Q: The target is an endonuclease from candidate division MSBL1.

Target sequence: MGKMKIKKLEREISELFSDTEFETEKEFTTGDNSRVDLAVLRDGDPFLAVEFEGSYKWMRSRVLYDAVKADREGFPNLAVVYPFKQRGLKNCWIFDFIESDLEVRAKIVHPDEVSDFREIFNGEE

Starting minibinder: SLEGMFPLRELLRRLERRVRRQFAKLFAEFGPTDEIREDERNFQVFLRQLYRMAASGDVQRAAA

Folding the sequences together gives this model.
Amino acid sequence: MGKMKIKKLEREISELFSDTEFETEKEFTTGDNSRVDLAVLRDGDPFLAVEFEGSYKWMRSRVLYDAVKADREGFPNLAVVYPFKQRGLKNCWIFDFIESDLEVRAKIVHPDEVSDFREIFNGEE
Amino acid sequence: SLEGMFPLRELLRRLERRVRRQFAKLFAEFGPTDEIREDERNFQVFLRQLYRMAASGDVQRAAA
Repeated sequence: MGKMKIKKLEREISELFSDTEFETEKEFTTGDNSRVDLAVLRDGDPFLAVEFEGSYKWMRSRVLYDAVKADREGFPNLAVVYPFKQRGLKNCWIFDFIESDLEVRAKIVHPDEVSDFREIFNGEE
Repeated sequence: SLEGMFPLRELLRRLERRVRRQFAKLFAEFGPTDEIREDERNFQVFLRQLYRMAASGDVQRAAA
């Protein structure tokens, strides 16, 4: 995924979460010195971690790494923005592991679904 | 946040066992294809990065 498209998506997400209770931070530094591509904070607390991934071959390990990183920092939600078909990613063992061993809710979303993030991540939590 | 370090090491041990089990299944079912071996190597790189993350958190906790 190109740099300019990522910047556009980051801007779109920041505008979507522009209410006074939300703030966004690009390249958010975690307590263990990792980086989250885009963090959405709600009242100063972690709310949604966003990671932009474009590697088809390594997607499983990258999603798992992103989920561990977000979980450790206390994000209840992770969006992995991925522009390719999710064939082979649905129902794979990494999501079973995430559901059983982590508290973060991880979803793979297409860039075209970014406008729906408030609906996707603001459900009956 | 530093108090989560012990859970991370235990989580990583569980994850490593699951990775090993998954690839043992793939080898038994499909044999040692180049694709499966490459995928396994990628997971090993990823696990090393996570262990480095856990070790970094241990140093910070010990220094406090």

A: All structures and binding effects here are computed predictions, not measurements.

Q: In helix 1, the binder's Arg18 lies against target Trp93 and Phe97 and forms a salt bridge with Asp101. What does R18A do?

A: The design scores about level with the starting binder, which remains the parent sequence. Ala18 touches only Trp93, and binder Leu11 loses target Val68. Arginine's extra contacts seem to add little.

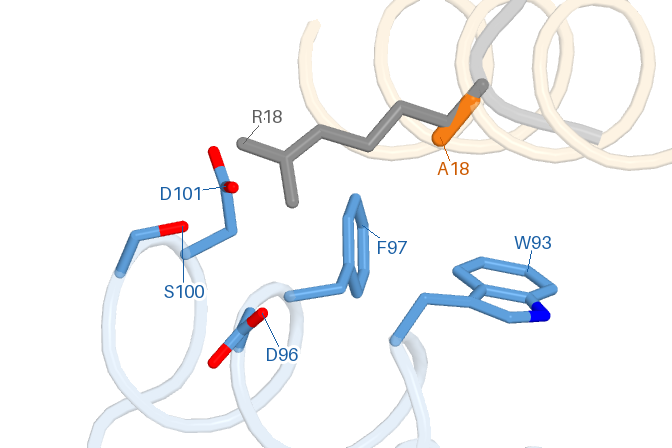
R18A is shown with the old side chain in gray, the new one in orange, and target residues including Trp93, Phe97 and Asp101 in blue. Each close-up shows one of several predicted models, with close polar atoms joined by dashes; the text counts only contacts that most of the models share.

Q: Binder Gln22 also rests on target Trp93. How does Q22I fare?

A: It scores below the parent sequence and is dropped. No reliable binding pose emerges, so it is only a guess that a branched, nonpolar side chain suits this spot poorly.

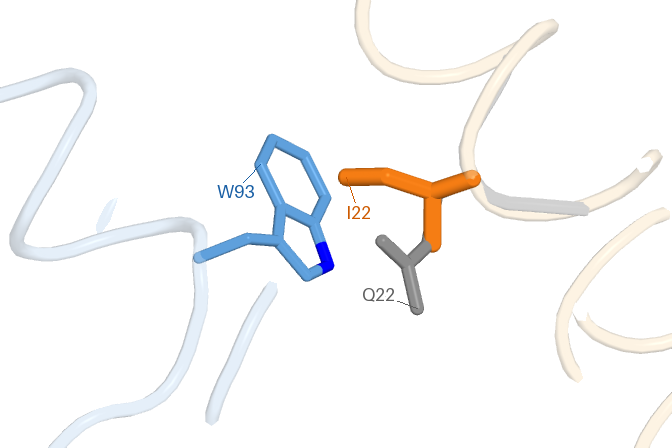
The Q22I variant is laid onto the earlier design's pose beside target Trp93.

Q: And Q22E, at that same contact with Trp93?

A: The modelled interaction gets stronger, and this design becomes the parent sequence. Glu22 still rests on Trp93, so the contacts don't explain the gain. Since the shape is similar, the negative charge may matter.

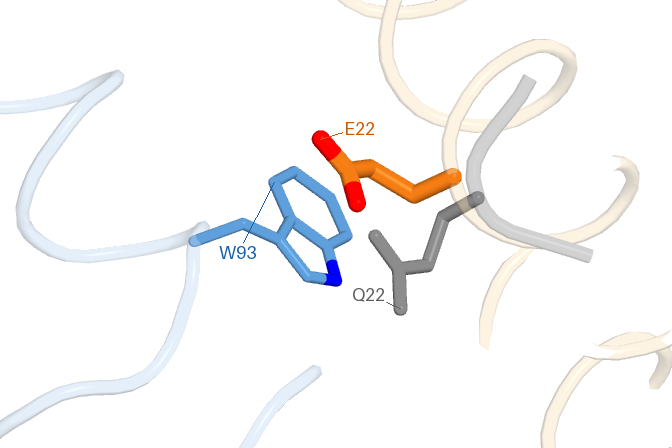
Q22E is shown beside target Trp93.

Q: In helix 2, binder Glu38 lies against target Lys57 in a salt bridge. What happens with E38Y?

A: The predicted effect is strongly negative, so Glu38 stays. The variant cannot be placed with confidence. Losing the charge pair is a plausible cause, though tyrosine's bulk could contribute.

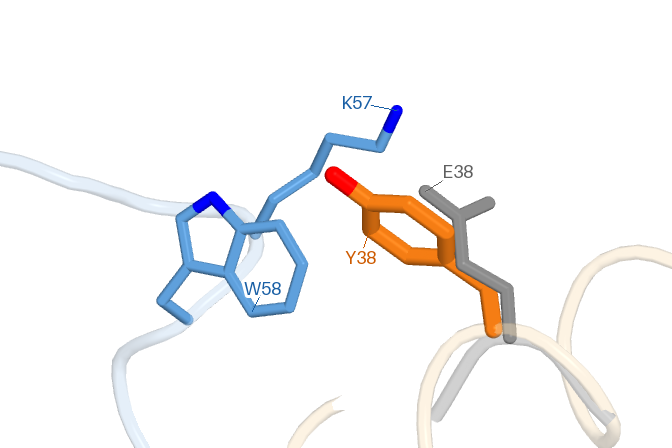
E38Y is shown with target Lys57 and Trp58.

Q: What about E22H, replacing the binder glutamate that now touches target Trp93?

A: The modelled interaction gets weaker, and Glu22 is retained. His22 keeps the contact and even adds a hydrogen bond to Trp93. Taken together, the variants suggest a preference for a flexible polar side chain, ideally an acidic one.

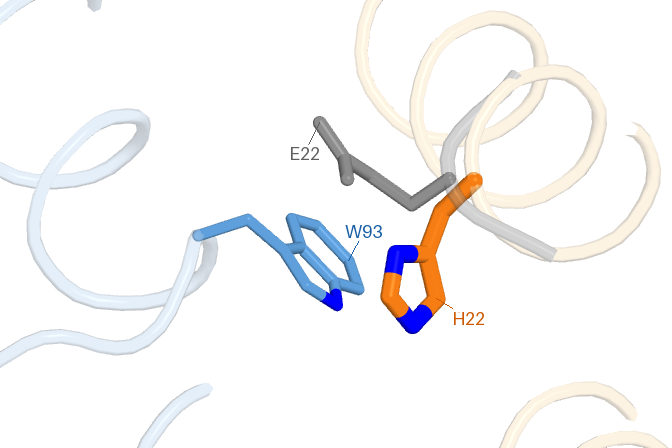
E22H appears next to target Trp93.

Q: In the current parent sequence, Arg18 contacts target Trp93 and Phe97. How does R18F compare?

A: It scores far below the parent sequence and is discarded, with no dependable pose to inspect. Because alanine was tolerated earlier, the trouble probably lies in accommodating a rigid ring rather than in losing arginine.

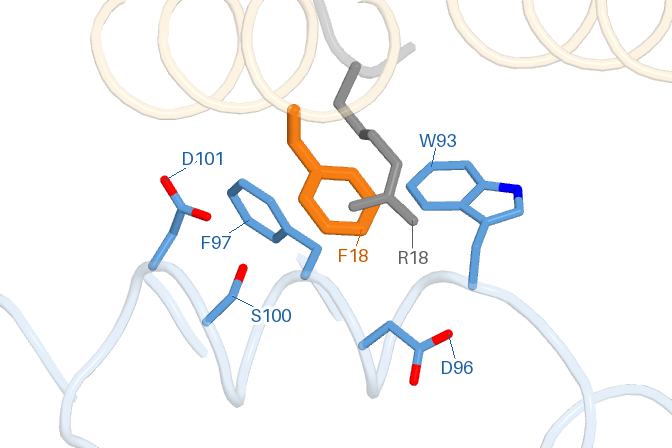
R18F is shown with target residues including Trp93, Phe97 and Asp101.

Q: Binder Phe43 sits among target Arg60, Ser61, Leu64, Trp93 and Ile94. What follows from F43W?

A: The modelled interaction gets much weaker, so Phe43 stays. Trp43 reaches the same residues, while binder Phe46 loses target Arg62. The larger double ring may crowd this pocket and shift the helix.

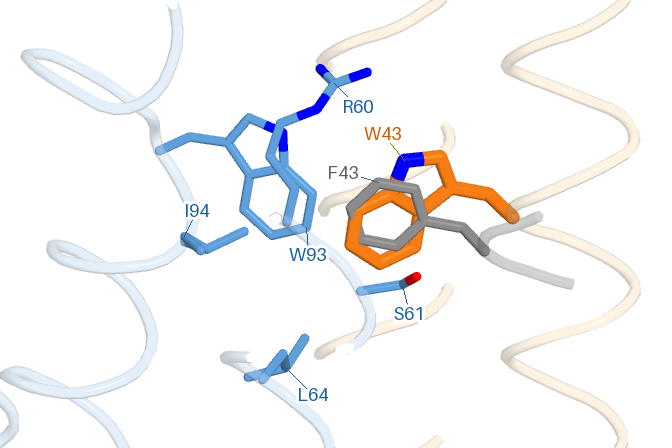
F43W is shown among target Arg60, Ser61, Leu64, Trp93 and Ile94.

Q: Val19 is another binder contact with target Trp93. What does V19W do?

A: Its predicted effect is negative, and valine is kept. Trp19 still meets only Trp93, and binder Phe43 loses target Arg60. The added bulk seems to disturb nearby packing without finding new partners.

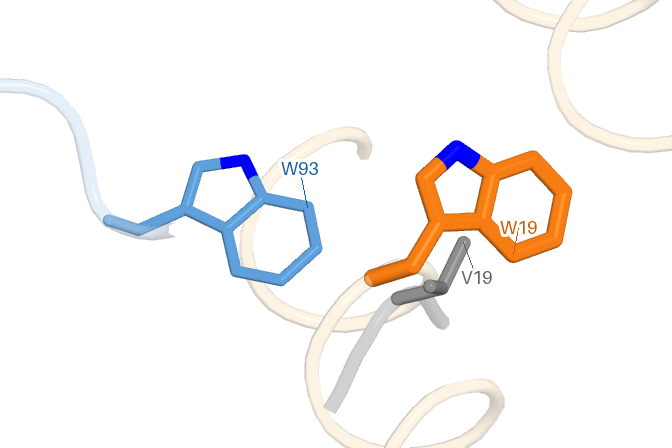
V19W is shown beside target Trp93.

Q: Binder Leu11, in helix 1, touches target Phe97, Asp101 and Leu102. How about L11F?

A: This design scores below the parent sequence and is set aside. Phe11 keeps those partners and adds Val68, while binder Ser1 and Leu2 gain backbone hydrogen bonds to target Glu103, Asp71 and Arg72. These gains leave the decline unexplained: more contacts need not mean a better design.

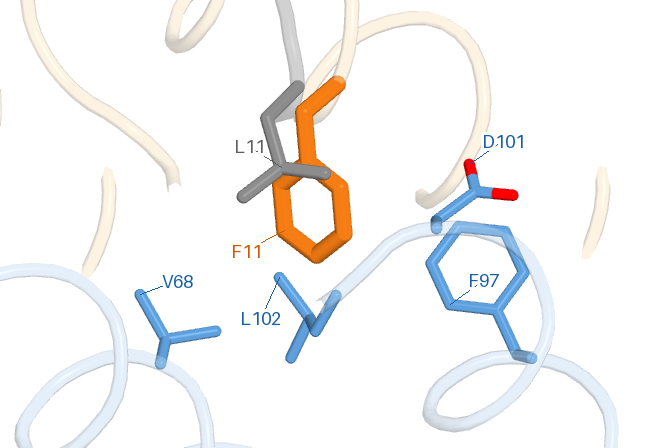
L11F appears with target Val68, Phe97, Asp101 and Leu102.

Q: Binder Asn42 leans on target Trp58. What comes of N42V?

A: The predicted effect is about neutral, and Asn42 stays. Valine preserves the Trp58 contact, which may be enough here, although binder Glu38 loses its salt bridge to target Lys57 and binder Phe43 loses target Leu64.

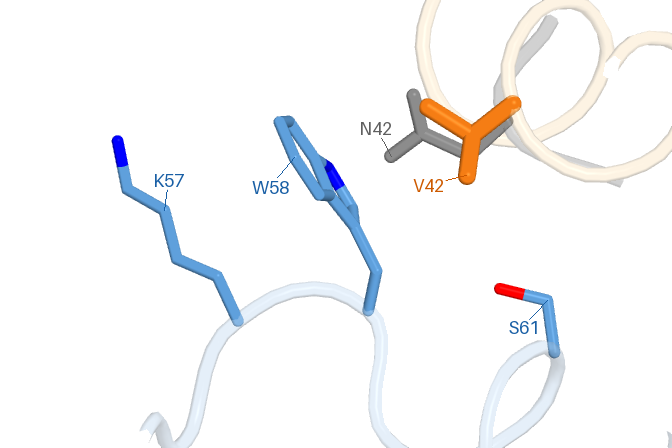
N42V is shown with target Lys57, Trp58 and Ser61.

Q: Near the end of helix 2, binder Arg61 sits close to target Arg72, another positive charge. What does R61I do?

A: The modelled interaction gets weaker, so arginine remains. Ile61 has no consistent target contact, binder Phe46 loses target Arg62, and binder Met53 loses target Asp32. Any relief from repulsion may be outweighed by looser packing along the helix.

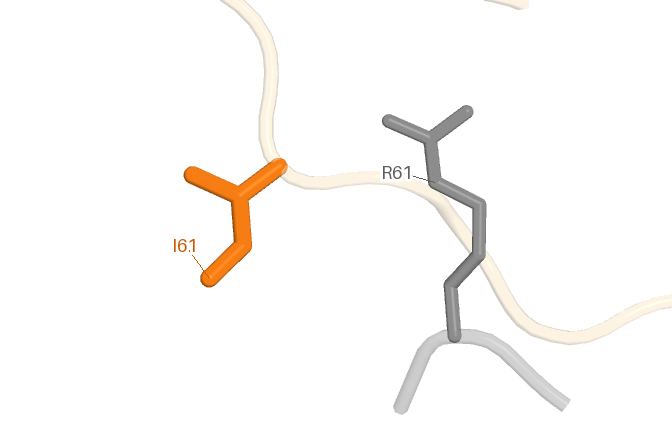
R61I is shown with the old binder laid onto the new pose and no target residue close enough to draw.

Q: Binder Gly57 only grazes target Asp32 and Arg72. How does G57E turn out?

A: It scores above the parent sequence and is carried forward alongside Q22E. Glu57 forms a salt bridge with Arg72, which also gains packing from binder Met5 and a backbone hydrogen bond with binder Phe6. Binder Met53 loses target Tyr65. The new charge pair probably helps, and glutamate may also steady the helix better than glycine.

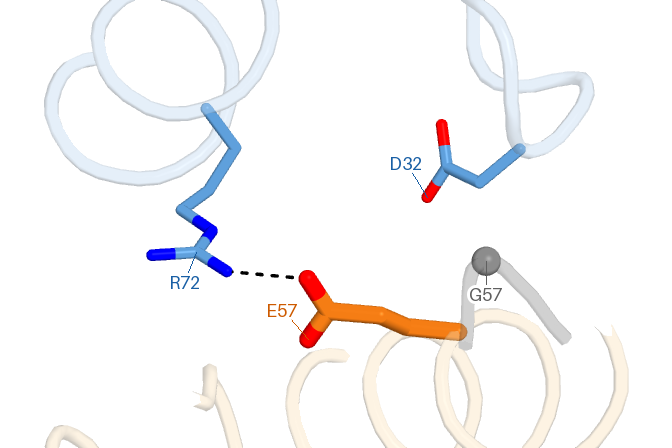
G57E is shown with target Asp32 and Arg72.

Q: Binder Phe43 still contacts target Arg60, Ser61, Leu64, Trp93 and Ile94. What about F43Y?

A: The modelled interaction is essentially unchanged, and phenylalanine stays. Tyr43 keeps the same neighbours, though binder Asp39 loses its salt bridge with Arg60. The pocket appears to accept a single ring, even with a hydroxyl, more readily than tryptophan.

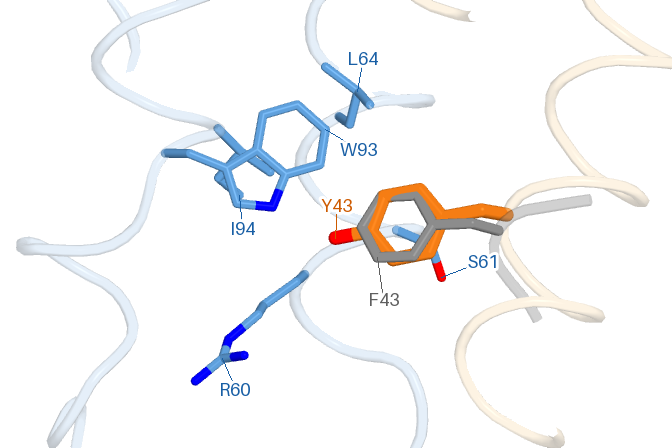
F43Y appears among target Arg60, Ser61, Leu64, Trp93 and Ile94.

Q: One helical turn along, binder Phe46 lies against target Ser61, Arg62 and Tyr65. What happens with F46V?

A: The predicted effect is strongly positive, making this the new parent sequence. Val46 keeps Ser61 and Tyr65 but gives up Arg62. Binder Asn42 gains a hydrogen bond to the backbone of target Lys57, and binder Val45 now meets target Trp58. The smaller side chain likely lets helix 2 settle more snugly against the target.

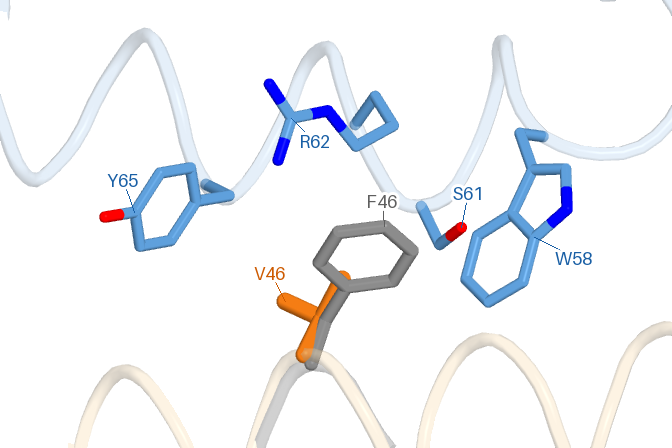
F46V is shown with target Trp58, Ser61, Arg62 and Tyr65.

Q: Binder Ser56 touches Asp32 in a target loop. How does S56V compare?

A: It scores about the same as the parent sequence and is not adopted. Val56 also touches Asp32, suggesting that serine's hydroxyl contributes little.

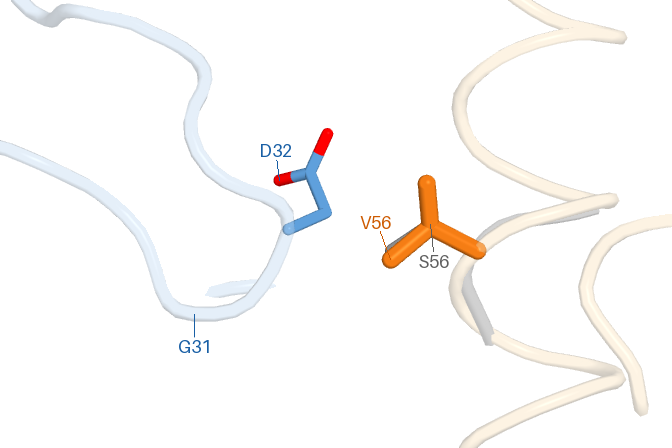
S56V is shown beside target Gly31 and Asp32.

Q: Binder Asn42 now contacts target Trp58 and hydrogen-bonds to the Lys57 backbone. What does N42R do?

A: Predicted binding hardly moves, so Asn42 stays. Arg42 keeps both interactions and also lies along Lys57, while binder Met53 regains target Tyr65. Binder Glu38 loses its salt bridge to Lys57, so gains and losses may cancel.

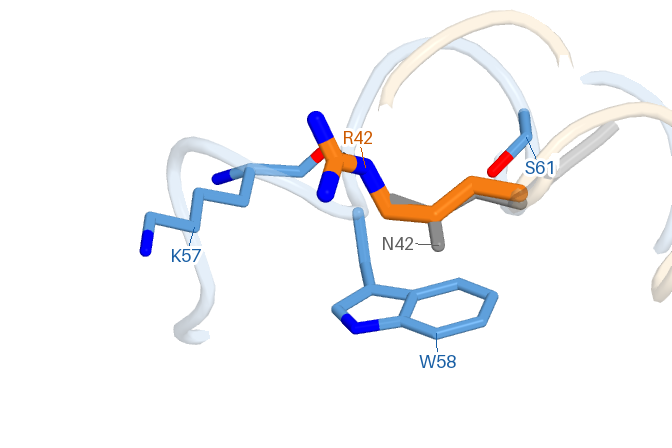
N42R appears with target Lys57, Trp58 and Ser61.

Q: Which design is best overall?

A: The one carrying Q22E, G57E and F46V. It scores far above the starting binder, and its interface is predicted with confidence.

Its sequence is: SLEGMFPLRELLRRLERRVRREFAKLFAEFGPTDEIREDERNFQVVLRQLYRMAASEDVQRAAA

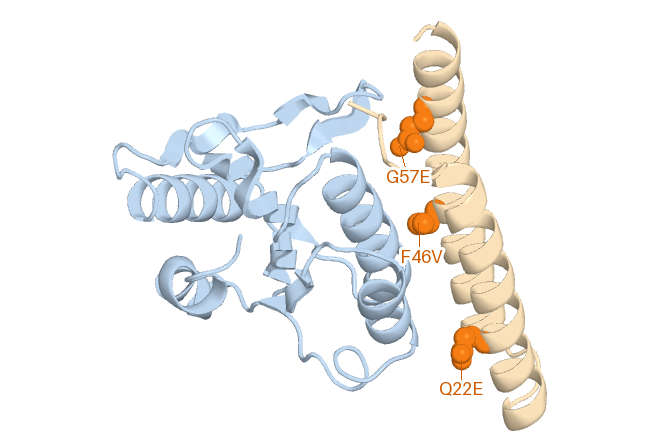
The whole final complex shows the target in pale blue, the binder in pale orange, and side chains that differ from the start as orange spheres.

Q: What does this target want from a binder?

A: The predictions favor nonpolar packing around target Leu64, Trp93 and Phe97, supplied by binder Leu11, Leu15, Val19 and a single aromatic ring at position 43. Beside target Ser61 and Tyr65, they much prefer a compact valine at binder position 46 to phenylalanine. They also favor glutamate at binder positions 38 and 57, paired with target Lys57 and Arg72, and at 22, beside target Trp93.

Binder positions 42 and 56 tolerate the replacements tried, and 18 accepts alanine. The predictions argue against isoleucine at 22 or 61, histidine at 22 and tyrosine at 38. Their most consistent warning concerns added aromatic bulk: phenylalanine at 11 or 18, and tryptophan at 19 or 43.